Engineer: The target is an energy transducer TonB family protein from Cystobacterineae, possibly just one domain, and the binder is a nanobody.

Target: MWIPTLVLCVLSATAEVPVTPPVPLEAPPPVLPAHVPPPEIPATVLLRVTIDTAGEVSHVEVRQTAGVHFDRAAMAAAVKWRFQPARRGDVPIEVRVDVPVTFVPPVHGHHLETVEASGHGP

Starting binder: DVQLVESGGGVVQPGGSLRLSCVASGYTDTFIYMGWYRQAPGKEREKVAHIRRSGRTFYADSAKGRFTISRDESKNTVYLQMNSLRPEDTAAYYCRADDIFGNDDYWGQGTLVTVSS

Modelled complex:
Amino acid sequence: MWIPTLVLCVLSATAEVPVTPPVPLEAPPPVLPAHVPPPEIPATVLLRVTIDTAGEVSHVEVRQTAGVHFDRAAMAAAVKWRFQPARRGDVPIEVRVDVPVTFVPPVHGHHLETVEASGHGP
Amino acid sequence: DVQLVESGGGVVQPGGSLRLSCVASGYTDTFIYMGWYRQAPGKEREKVAHIRRSGRTFYADSAKGRFTISRDESKNTVYLQMNSLRPEDTAAYYCRADDIFGNDDYWGQGTLVTVSS
């Protein structure tokens, strides 16, 4: 049985073309209107963000609401975000990514006692 | 409660210039771009230009090289500088804004541009 000669110098390094994720260039945080109090417990808006080939946000879907005021603040921030676009090799590609936006309550003096109680917590 | 108000239209001779303005008010926080459309008598409305919050612009082929869109974010105002005007540019010009949800309900009432000898 004759085995064909694989003279195939054309086994070019068959490396998959790497996909690089988008990289934030500018992502100002959300700003709550002055009339909206900060939350009493952490409130998270889950946004699904479309980042186009220019690295700009072209569409946002609210996947998980935290209430109208937090949702609006998160979306108003997202319109200002800028990225290096995702790439396949050197070619920019459009991607959709999930971005949690968390609004936290004001910090109380709790941290001192918790840290000492754990000895060397995380 | 969004309003878009255009101004700056008028009558001009061929080769002349006009600057259109569009002032936005209300809930504009989610706008991703603002721009201009036009509609000549008997024709469908067509896009002319838009500008994104980043400053990145788009121009229709009929506008490239003659029109410049710009934005003053502090005034929520978008401008269309129209140079080298031709009779074919005669139209009602409408301001439009798009929000980040792809909603396209935000239109001004239009400003008339007439280019004639």
């Amino acid at each position: 049985m004759w085995i064909p000669t694989l003279v195939l110098c054309v086994l070019s390094a068959t490396a998959e073309v790497p996909v690089t994720p988008p990289v934030p260039l500018e992502a100002p945080p959300p700003v709550l209107p002055a009339h909206v109090p900060p939350p009493e417990i952490p409130a998270t808006v889950l946004l699904r963000v479309t980042i186009d080939t220019a690295g700009e946000v072209s569409h946002v879907e609210v996947r998980q609401t935290a209430g109208v005021h937090f949702d609006r603040a998160a979306m108003a921030a997202a319109v200002k975000w800028r990225f290096q676009p995702a790439r396949r090799g050197d070619v920019p590609i459009e991607v959709r990514v999930d971005v949690p936006v968390t609004f936290v309550p004001p910090v109380h003096g709790h941290h001192l006692e918790t840290v000492e109680a754990s000895g060397h917590g995380p | 409660d969004v309003q878009l108000v255009e101004s700056g239209g008028g009558v001009v001779q061929p080769g002349g210039s006009l600057r259109l303005s569009c002032v936005a008010s209300g809930y504009t926080d989610t706008f991703i771009y603002m721009g201009w459309y036009r509609q000549a008598p008997g024709k469908e409305r067509e896009k002319v230009a838009h500008i994104r919050r980043s400053g990145r612009t788009f121009y229709a082929d009929s506008a490239k090289g003659r029109f410049t869109i710009s934005r003053d974010e502090s005034k929520n105002t978008v401008y269309l500088q129209m140079n080298s005007l031709r009779p074919e540019d005669t139209a009602a010009y409408y301001c439009r804004a798009d929000d980040i949800f792809g909603n396209d309900d935000y239109w001004g009432q239009g400003t008339l541009v007439t280019v004639s000898s």

How does it sit?

Analyst: All structures and binding outcomes here are computed predictions, not laboratory measurements. Numbering runs sequentially along each chain, without an antibody scheme. In CDR1, binder Y27, D29 and I32 rest on the target's helical R72, A76 and V79, respectively. In CDR2, R52 and R56 form salt bridges with target D52 and E56. In CDR3, I100 lies against target V57, H59, V60 and V79, and F101 against M75.

Engineer: What do the binder edits R56E and G102L do?

Analyst: R56 pairs with target D52 and E56, while G102 grazes target H59. The variant comes out behind in the prediction, with no reliable pose. Putting an acid beside two acids plausibly causes repulsion, though the leucine may contribute.

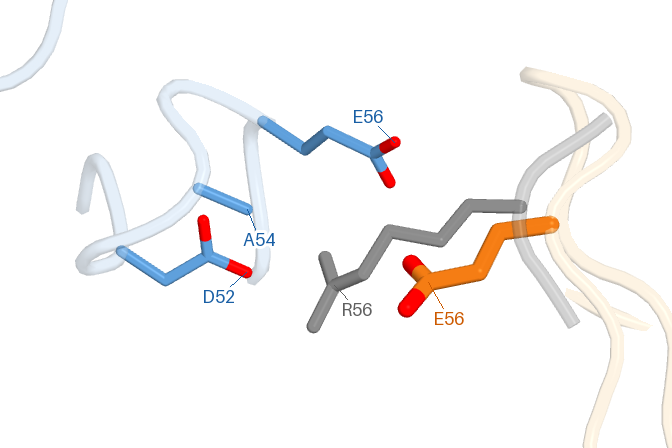
R56E near target D52, A54 and E56, with the old side chain gray, the new one orange and target residues blue. The close-ups each come from a single predicted structure, whose polar contacts are dashed; only those that persist from model to model count as bonds in the text.

Engineer: What about I32W, S54W and I100Q?

Analyst: Both isoleucines touch target V79, and S54 hydrogen-bonds to target E56. Predicted binding is reduced, and the placement is uncertain. Bulky tryptophans could crowd the interface, and glutamine is polar for that valine-rich surface, but the effects are inseparable.

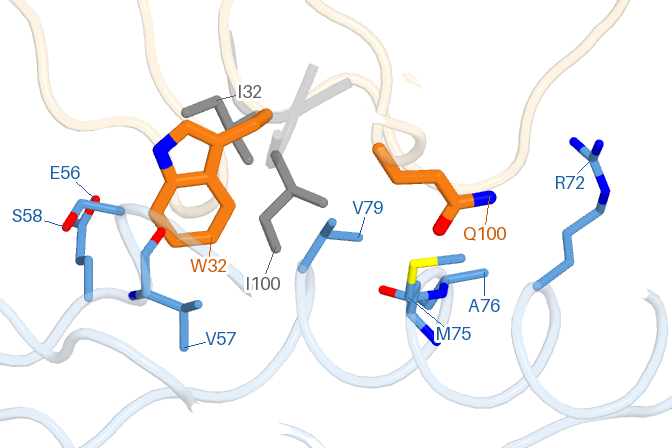
I100Q and I32W laid onto the earlier pose, near target V57, M75 and V79.

Engineer: And D29T with T30I?

Analyst: D29 rests on target A76, and T30 skims target M75, A76 and V79. This variant is predicted to bind worse. No dependable pose emerges, so contacts cannot explain it, although both edits make CDR1 less polar.

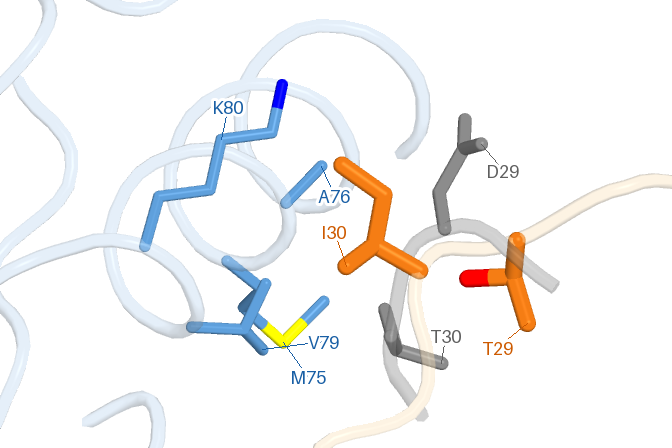
T30I and D29T laid onto the earlier pose, beside target M75, A76, V79 and K80.

Engineer: Suppose CDR2 takes R53M and S54M.

Analyst: R53 leans on target V79, and S54 has its hydrogen bond to target E56. Predicted binding is essentially unchanged, so the starting design remains the incumbent. M53 still touches V79, while M54 trades the hydrogen bond for contact with target K80 and R82. Neither the arginine's charge nor the serine's hydroxyl seems indispensable.

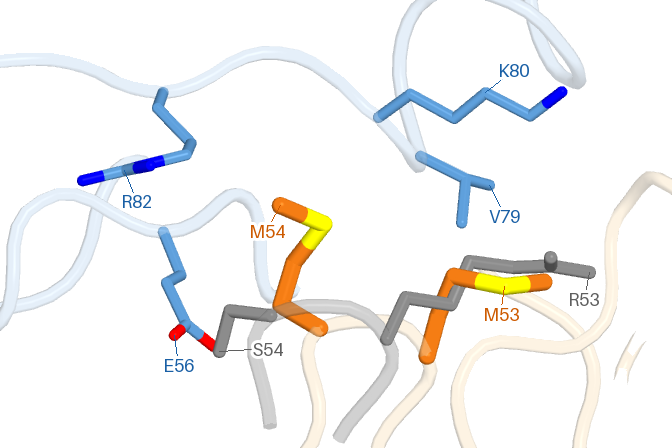
S54M and R53M with target E56, V79, K80 and R82.

Engineer: How do F31L, I100V and F101Y fare?

Analyst: F31 only brushes target V79, I100 spans target V57, H59, V60 and V79, and F101 meets target M75. The variant comes out ahead in the prediction and becomes the incumbent. L31 and Y101 keep their predecessors' contacts. V100 leaves V57, keeps a backbone hydrogen bond to H59 and adds a backbone-to-backbone one with V60. The shorter side chain may let the loop approach that strand, though no edit is isolated.

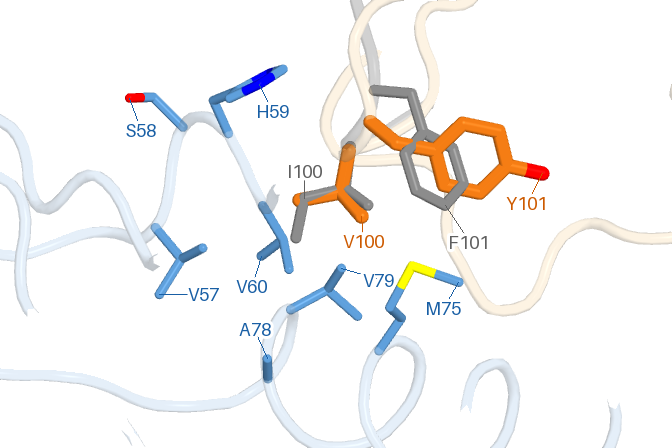
I100V and F101Y with target H59, V60, M75 and V79.

Engineer: From there, R52Y and Y101I?

Analyst: Binder R52 bridges to target D52 and E56 and hydrogen-bonds to the target's V57 backbone; Y101 touches target M75. Predicted affinity decreases sharply, with no trustworthy pose. Losing the positive charge, the ring at 101, or both could be responsible.

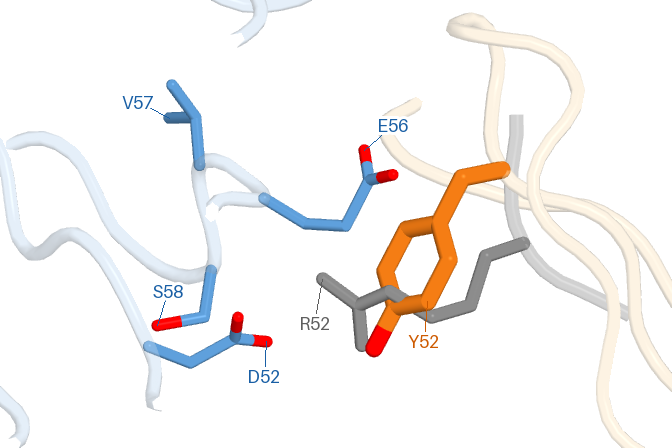
R52Y beside target D52, E56, V57 and S58.

Engineer: What happens with S54N and G102Q?

Analyst: S54 touches and hydrogen-bonds to target E56, and G102 is at the edge of target H59. Predicted binding is reduced. N54 keeps the hydrogen bond and reaches target K80 and R82, while Q102 finds no lasting partner. Binder V100 loses its backbone bond with target V60, and binder R56 nears the like-charged R82. Those shifts may outweigh the added contacts.

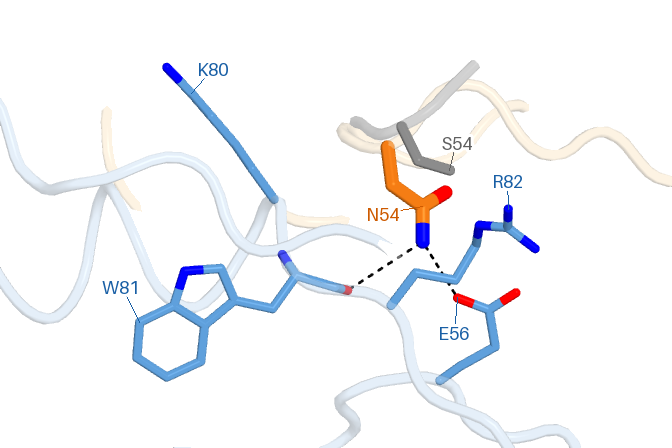
S54N near target E56, K80 and R82, with the old binder laid onto the new pose.

Engineer: Take I32W with V100L.

Analyst: Both original residues touch target V79, and V100 also lies along target H59 and V60. The variant is predicted to bind far worse and has no convincing placement. Enlarging two side chains that share a target residue may overfill the space.

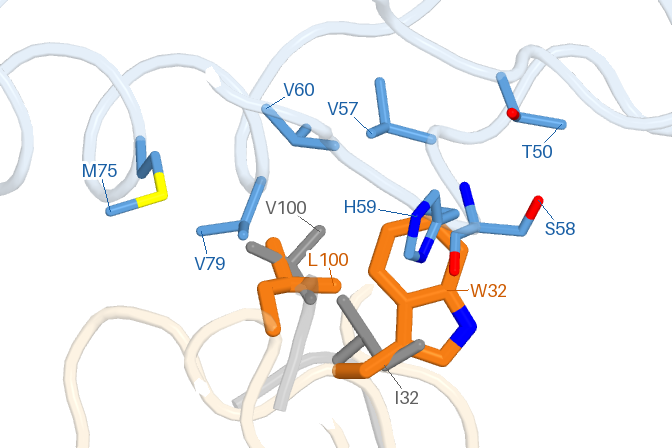
V100L and I32W laid onto the earlier pose, near target H59, V60 and V79.

Engineer: And D29Q with S54N?

Analyst: D29 sits on target A76, and S54 bonds to target E56. This pair comes out far behind in the prediction, without a reliable pose. Both variants carrying N54 lose ground, but each has a second edit, so removing the charge at 29 could also matter.

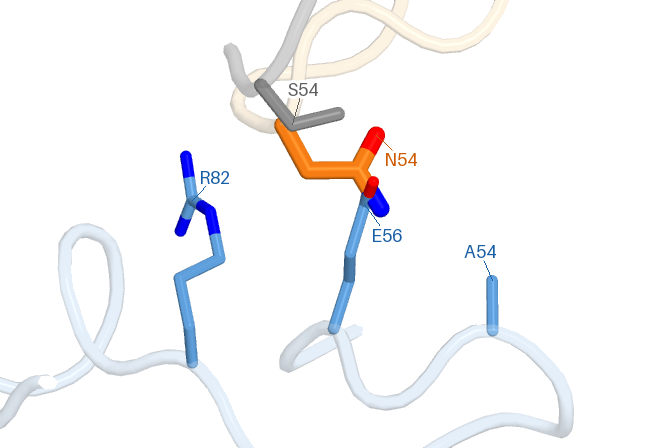
S54N laid onto the earlier pose, beside target A54, E56 and R82.

Engineer: What about R52K, R56K and G102D?

Analyst: Both arginines pair with target E56, R52 also binds target D52 and the V57 backbone, and G102 grazes target H59. Predicted binding is about the same, and the incumbent stays. K52 retains only the D52 salt bridge, while K56 and D102 make glancing contact. Keeping positive charge near the acids may matter more than the exact bridges.

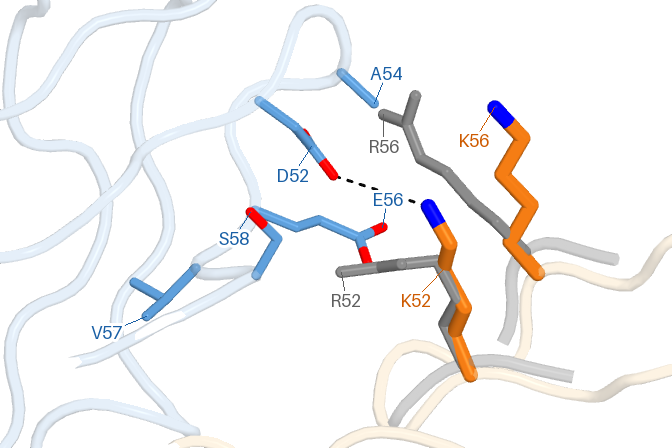
R52K and R56K with target D52, A54, E56 and V57.

Engineer: How about R53H and D98R?

Analyst: R53 rests on target V79, and D98 in CDR3 has no consistent target contact. Predicted affinity increases, making this the incumbent. H53 touches target K80 as well as V79, and R98 stays out of contact. Removing a positive charge near K80 could help, as could an indirect effect on CDR3.

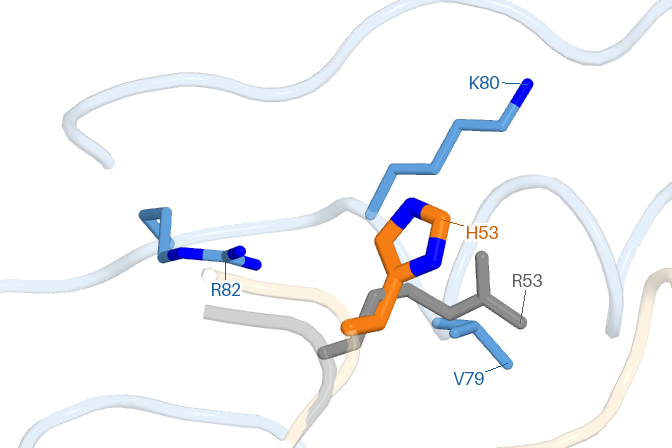
R53H with target V79, K80 and R82.

Engineer: Then L31T with R56E?

Analyst: L31 hardly reaches target V79, while R56 bridges to target D52 and E56. Predicted binding is greatly reduced. T31 remains peripheral, but the new binder glutamate sits close to the target's E56, and binder R52 loses its bridge to that residue. Repulsion is the likely cause, consistent with the earlier R56E variant.

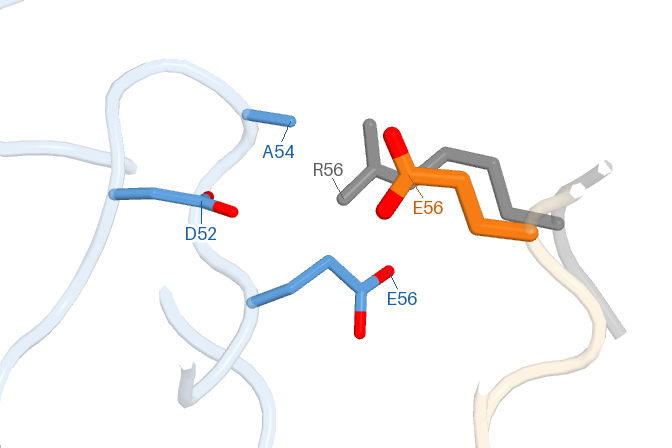
R56E facing target D52, A54 and E56.

Engineer: What do R56Y and Y101S give?

Analyst: R56 holds those same salt bridges, and Y101 lies against target M75. The variant is predicted to bind much worse, and its pose is unresolved. Tyrosine cannot replace the charge, and serine offers little nonpolar surface; either might account for it.

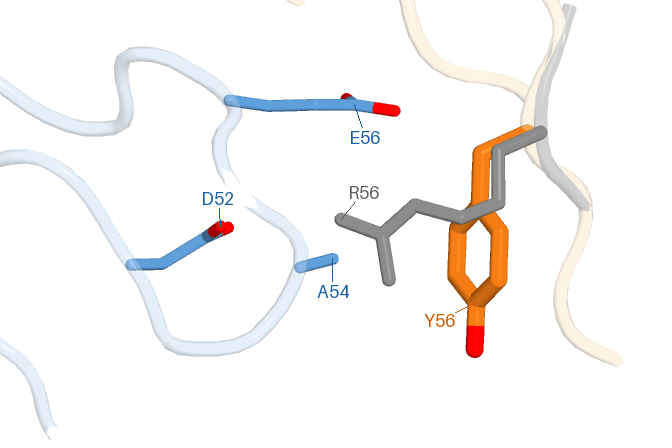
R56Y laid onto the earlier pose, near target D52, A54 and E56.

Engineer: Consider L31I, I32L and S54G.

Analyst: L31 skims target V79, I32 contacts target S58 and V79, and S54 bonds to target E56 and touches R82. Predicted affinity decreases substantially. I31 and L32 keep the same partners, but G54 loses its contacts. Binder R52 also loses its bridge to target D52, and binder V100 stops resting on target H59. Glycine may loosen CDR2, or leucine's different branching may shift the fit.

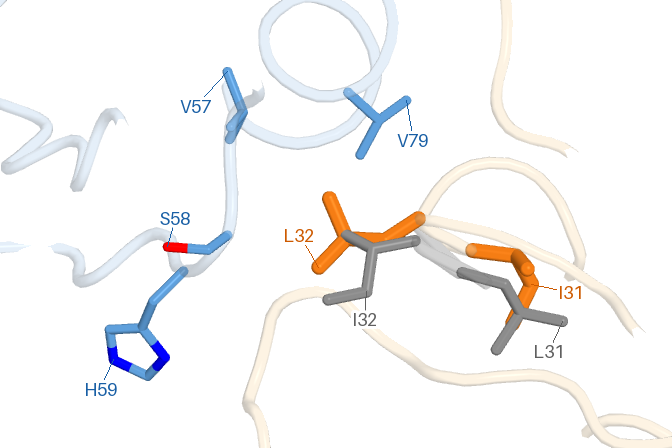
I32L and L31I with target V57, S58, H59 and V79.

Engineer: And G102D with D104R, in CDR3?

Analyst: G102 brushes target H59, and D104 has no regular partner on the target. Predicted binding is improved, and both edits enter the incumbent. Neither new residue makes steady contact. Elsewhere, binder T30 gains a hydrogen bond to target R72, I32 reaches target V57, and V100 leaves target H59 and gains M75; binder R52 loses its bridge to target E56. The effect looks indirect, perhaps through loop shape.

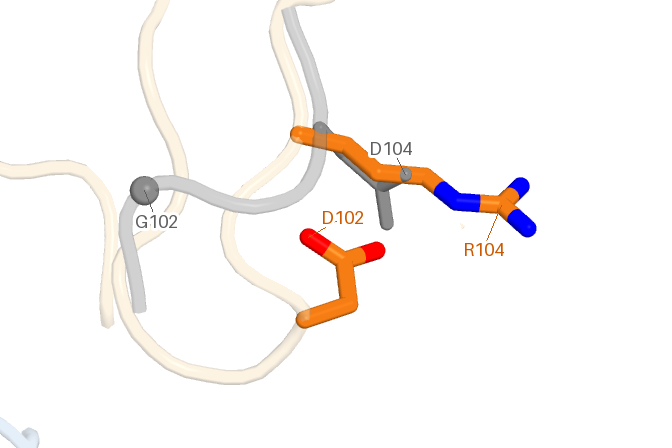
G102D and D104R, with the old binder laid onto the new pose and no target residue close enough to draw.

Engineer: What about Y33L, H53A and Y101F?

Analyst: Y33 has no steady target contact, H53 touches target V79, and Y101 now lies on target V68 and R72. This variant is predicted to bind better and takes over as the incumbent. L33 stays out of contact, and A53 and F101 keep the same partners. Binder R52 loses its bridge to target D52 but settles against E56. The contacts do not explain the gain, though a methyl group evidently suffices to reach V79.

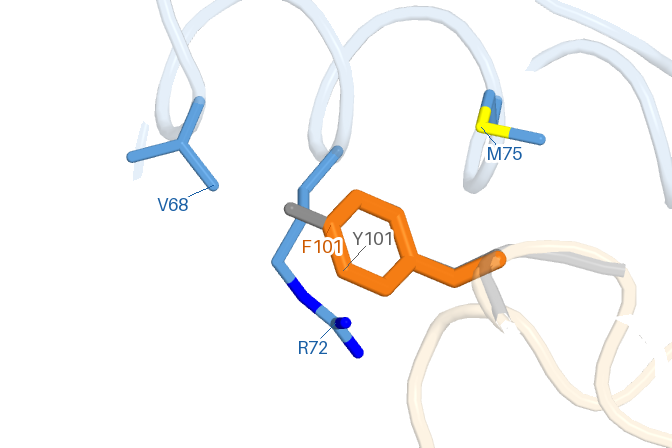
Y101F with target V68, R72 and M75.

Engineer: How do I32S and N103H compare?

Analyst: I32 spans target V57, S58 and V79, while N103 just reaches target H59. The variant comes out behind in the prediction. H103 rests against H59, but S32 retains only V79. Losing nonpolar bulk at 32 probably costs more than the histidine adds.

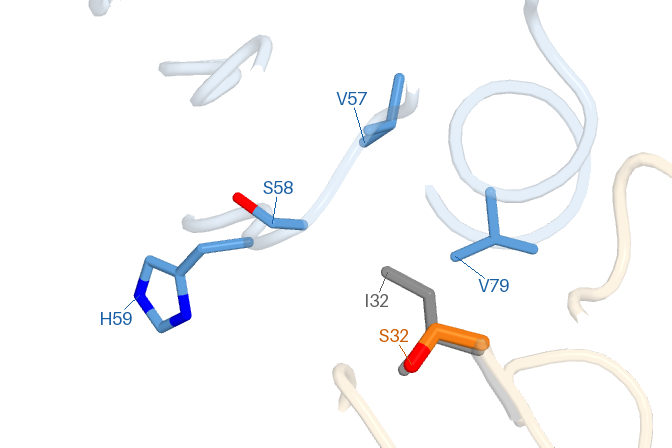
I32S with target V57, S58, H59 and V79.

Engineer: And T30Y with A53D?

Analyst: T30 hydrogen-bonds to target R72 and nestles against M75 and A76, while A53 touches target V79. Predicted binding is sharply reduced, with no credible pose. Tyrosine may be too large against the helix, and aspartate puts a charge close to a nonpolar valine.

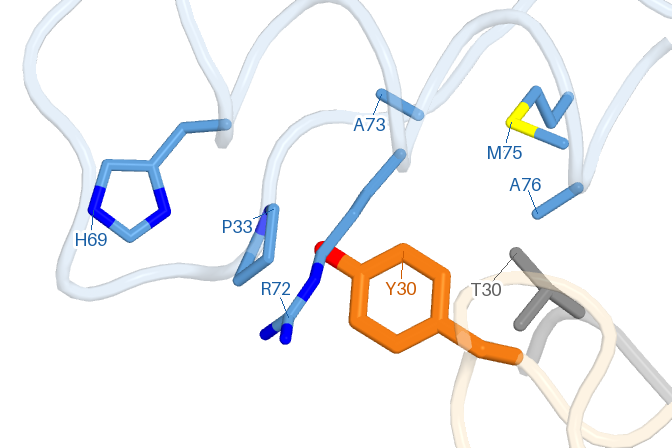
T30Y laid onto the earlier pose, near target R72, M75 and A76.

Engineer: Which design is best overall?

Analyst: The incumbent carrying F31L, Y33L, R53A, D98R, I100V, G102D and D104R, with position 101 back to phenylalanine. It is predicted to bind far better than the start, with a confidently modelled interface.

Final binder: DVQLVESGGGVVQPGGSLRLSCVASGYTDTLILMGWYRQAPGKEREKVAHIRASGRTFYADSAKGRFTISRDESKNTVYLQMNSLRPEDTAAYYCRARDVFDNRDYWGQGTLVTVSS

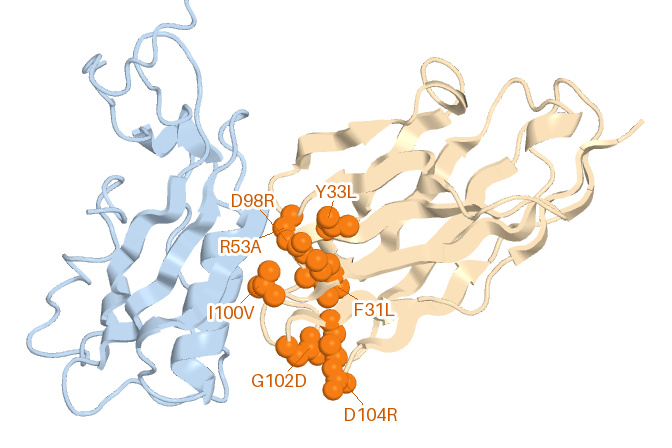
The final complex, with the target pale blue, the binder pale orange and side chains that differ from the start as orange spheres.

Engineer: So what does this target want from a binder?

Analyst: The predictions favor moderately sized nonpolar side chains around target V79: binder I32, which also reaches target V57 and S58, and V100, which also covers target V60 and M75. Binder 53 touches V79 too and accepts several sizes, down to alanine. An aromatic ring at binder 101 suits target V68 and R72. Binder Y27, D29 and T30 also gather at R72, offering a ring, a salt bridge and a hydrogen bond. Near target D52 and E56, the predictions favor positive residues at binder 52 and 56, with serine at 54 as a hydrogen-bonding partner for E56. Residues out of contact, including binder 98, 102 and 104, may help indirectly.

The predictions disfavor an acid at binder 56 and, more tentatively, loss of charge at 52, tryptophan or serine at 32, bulk at 30, leucine or glutamine at 100, aspartate at 53 and loss of the ring at 101. Because every variant combines edits, these are patterns rather than isolated effects.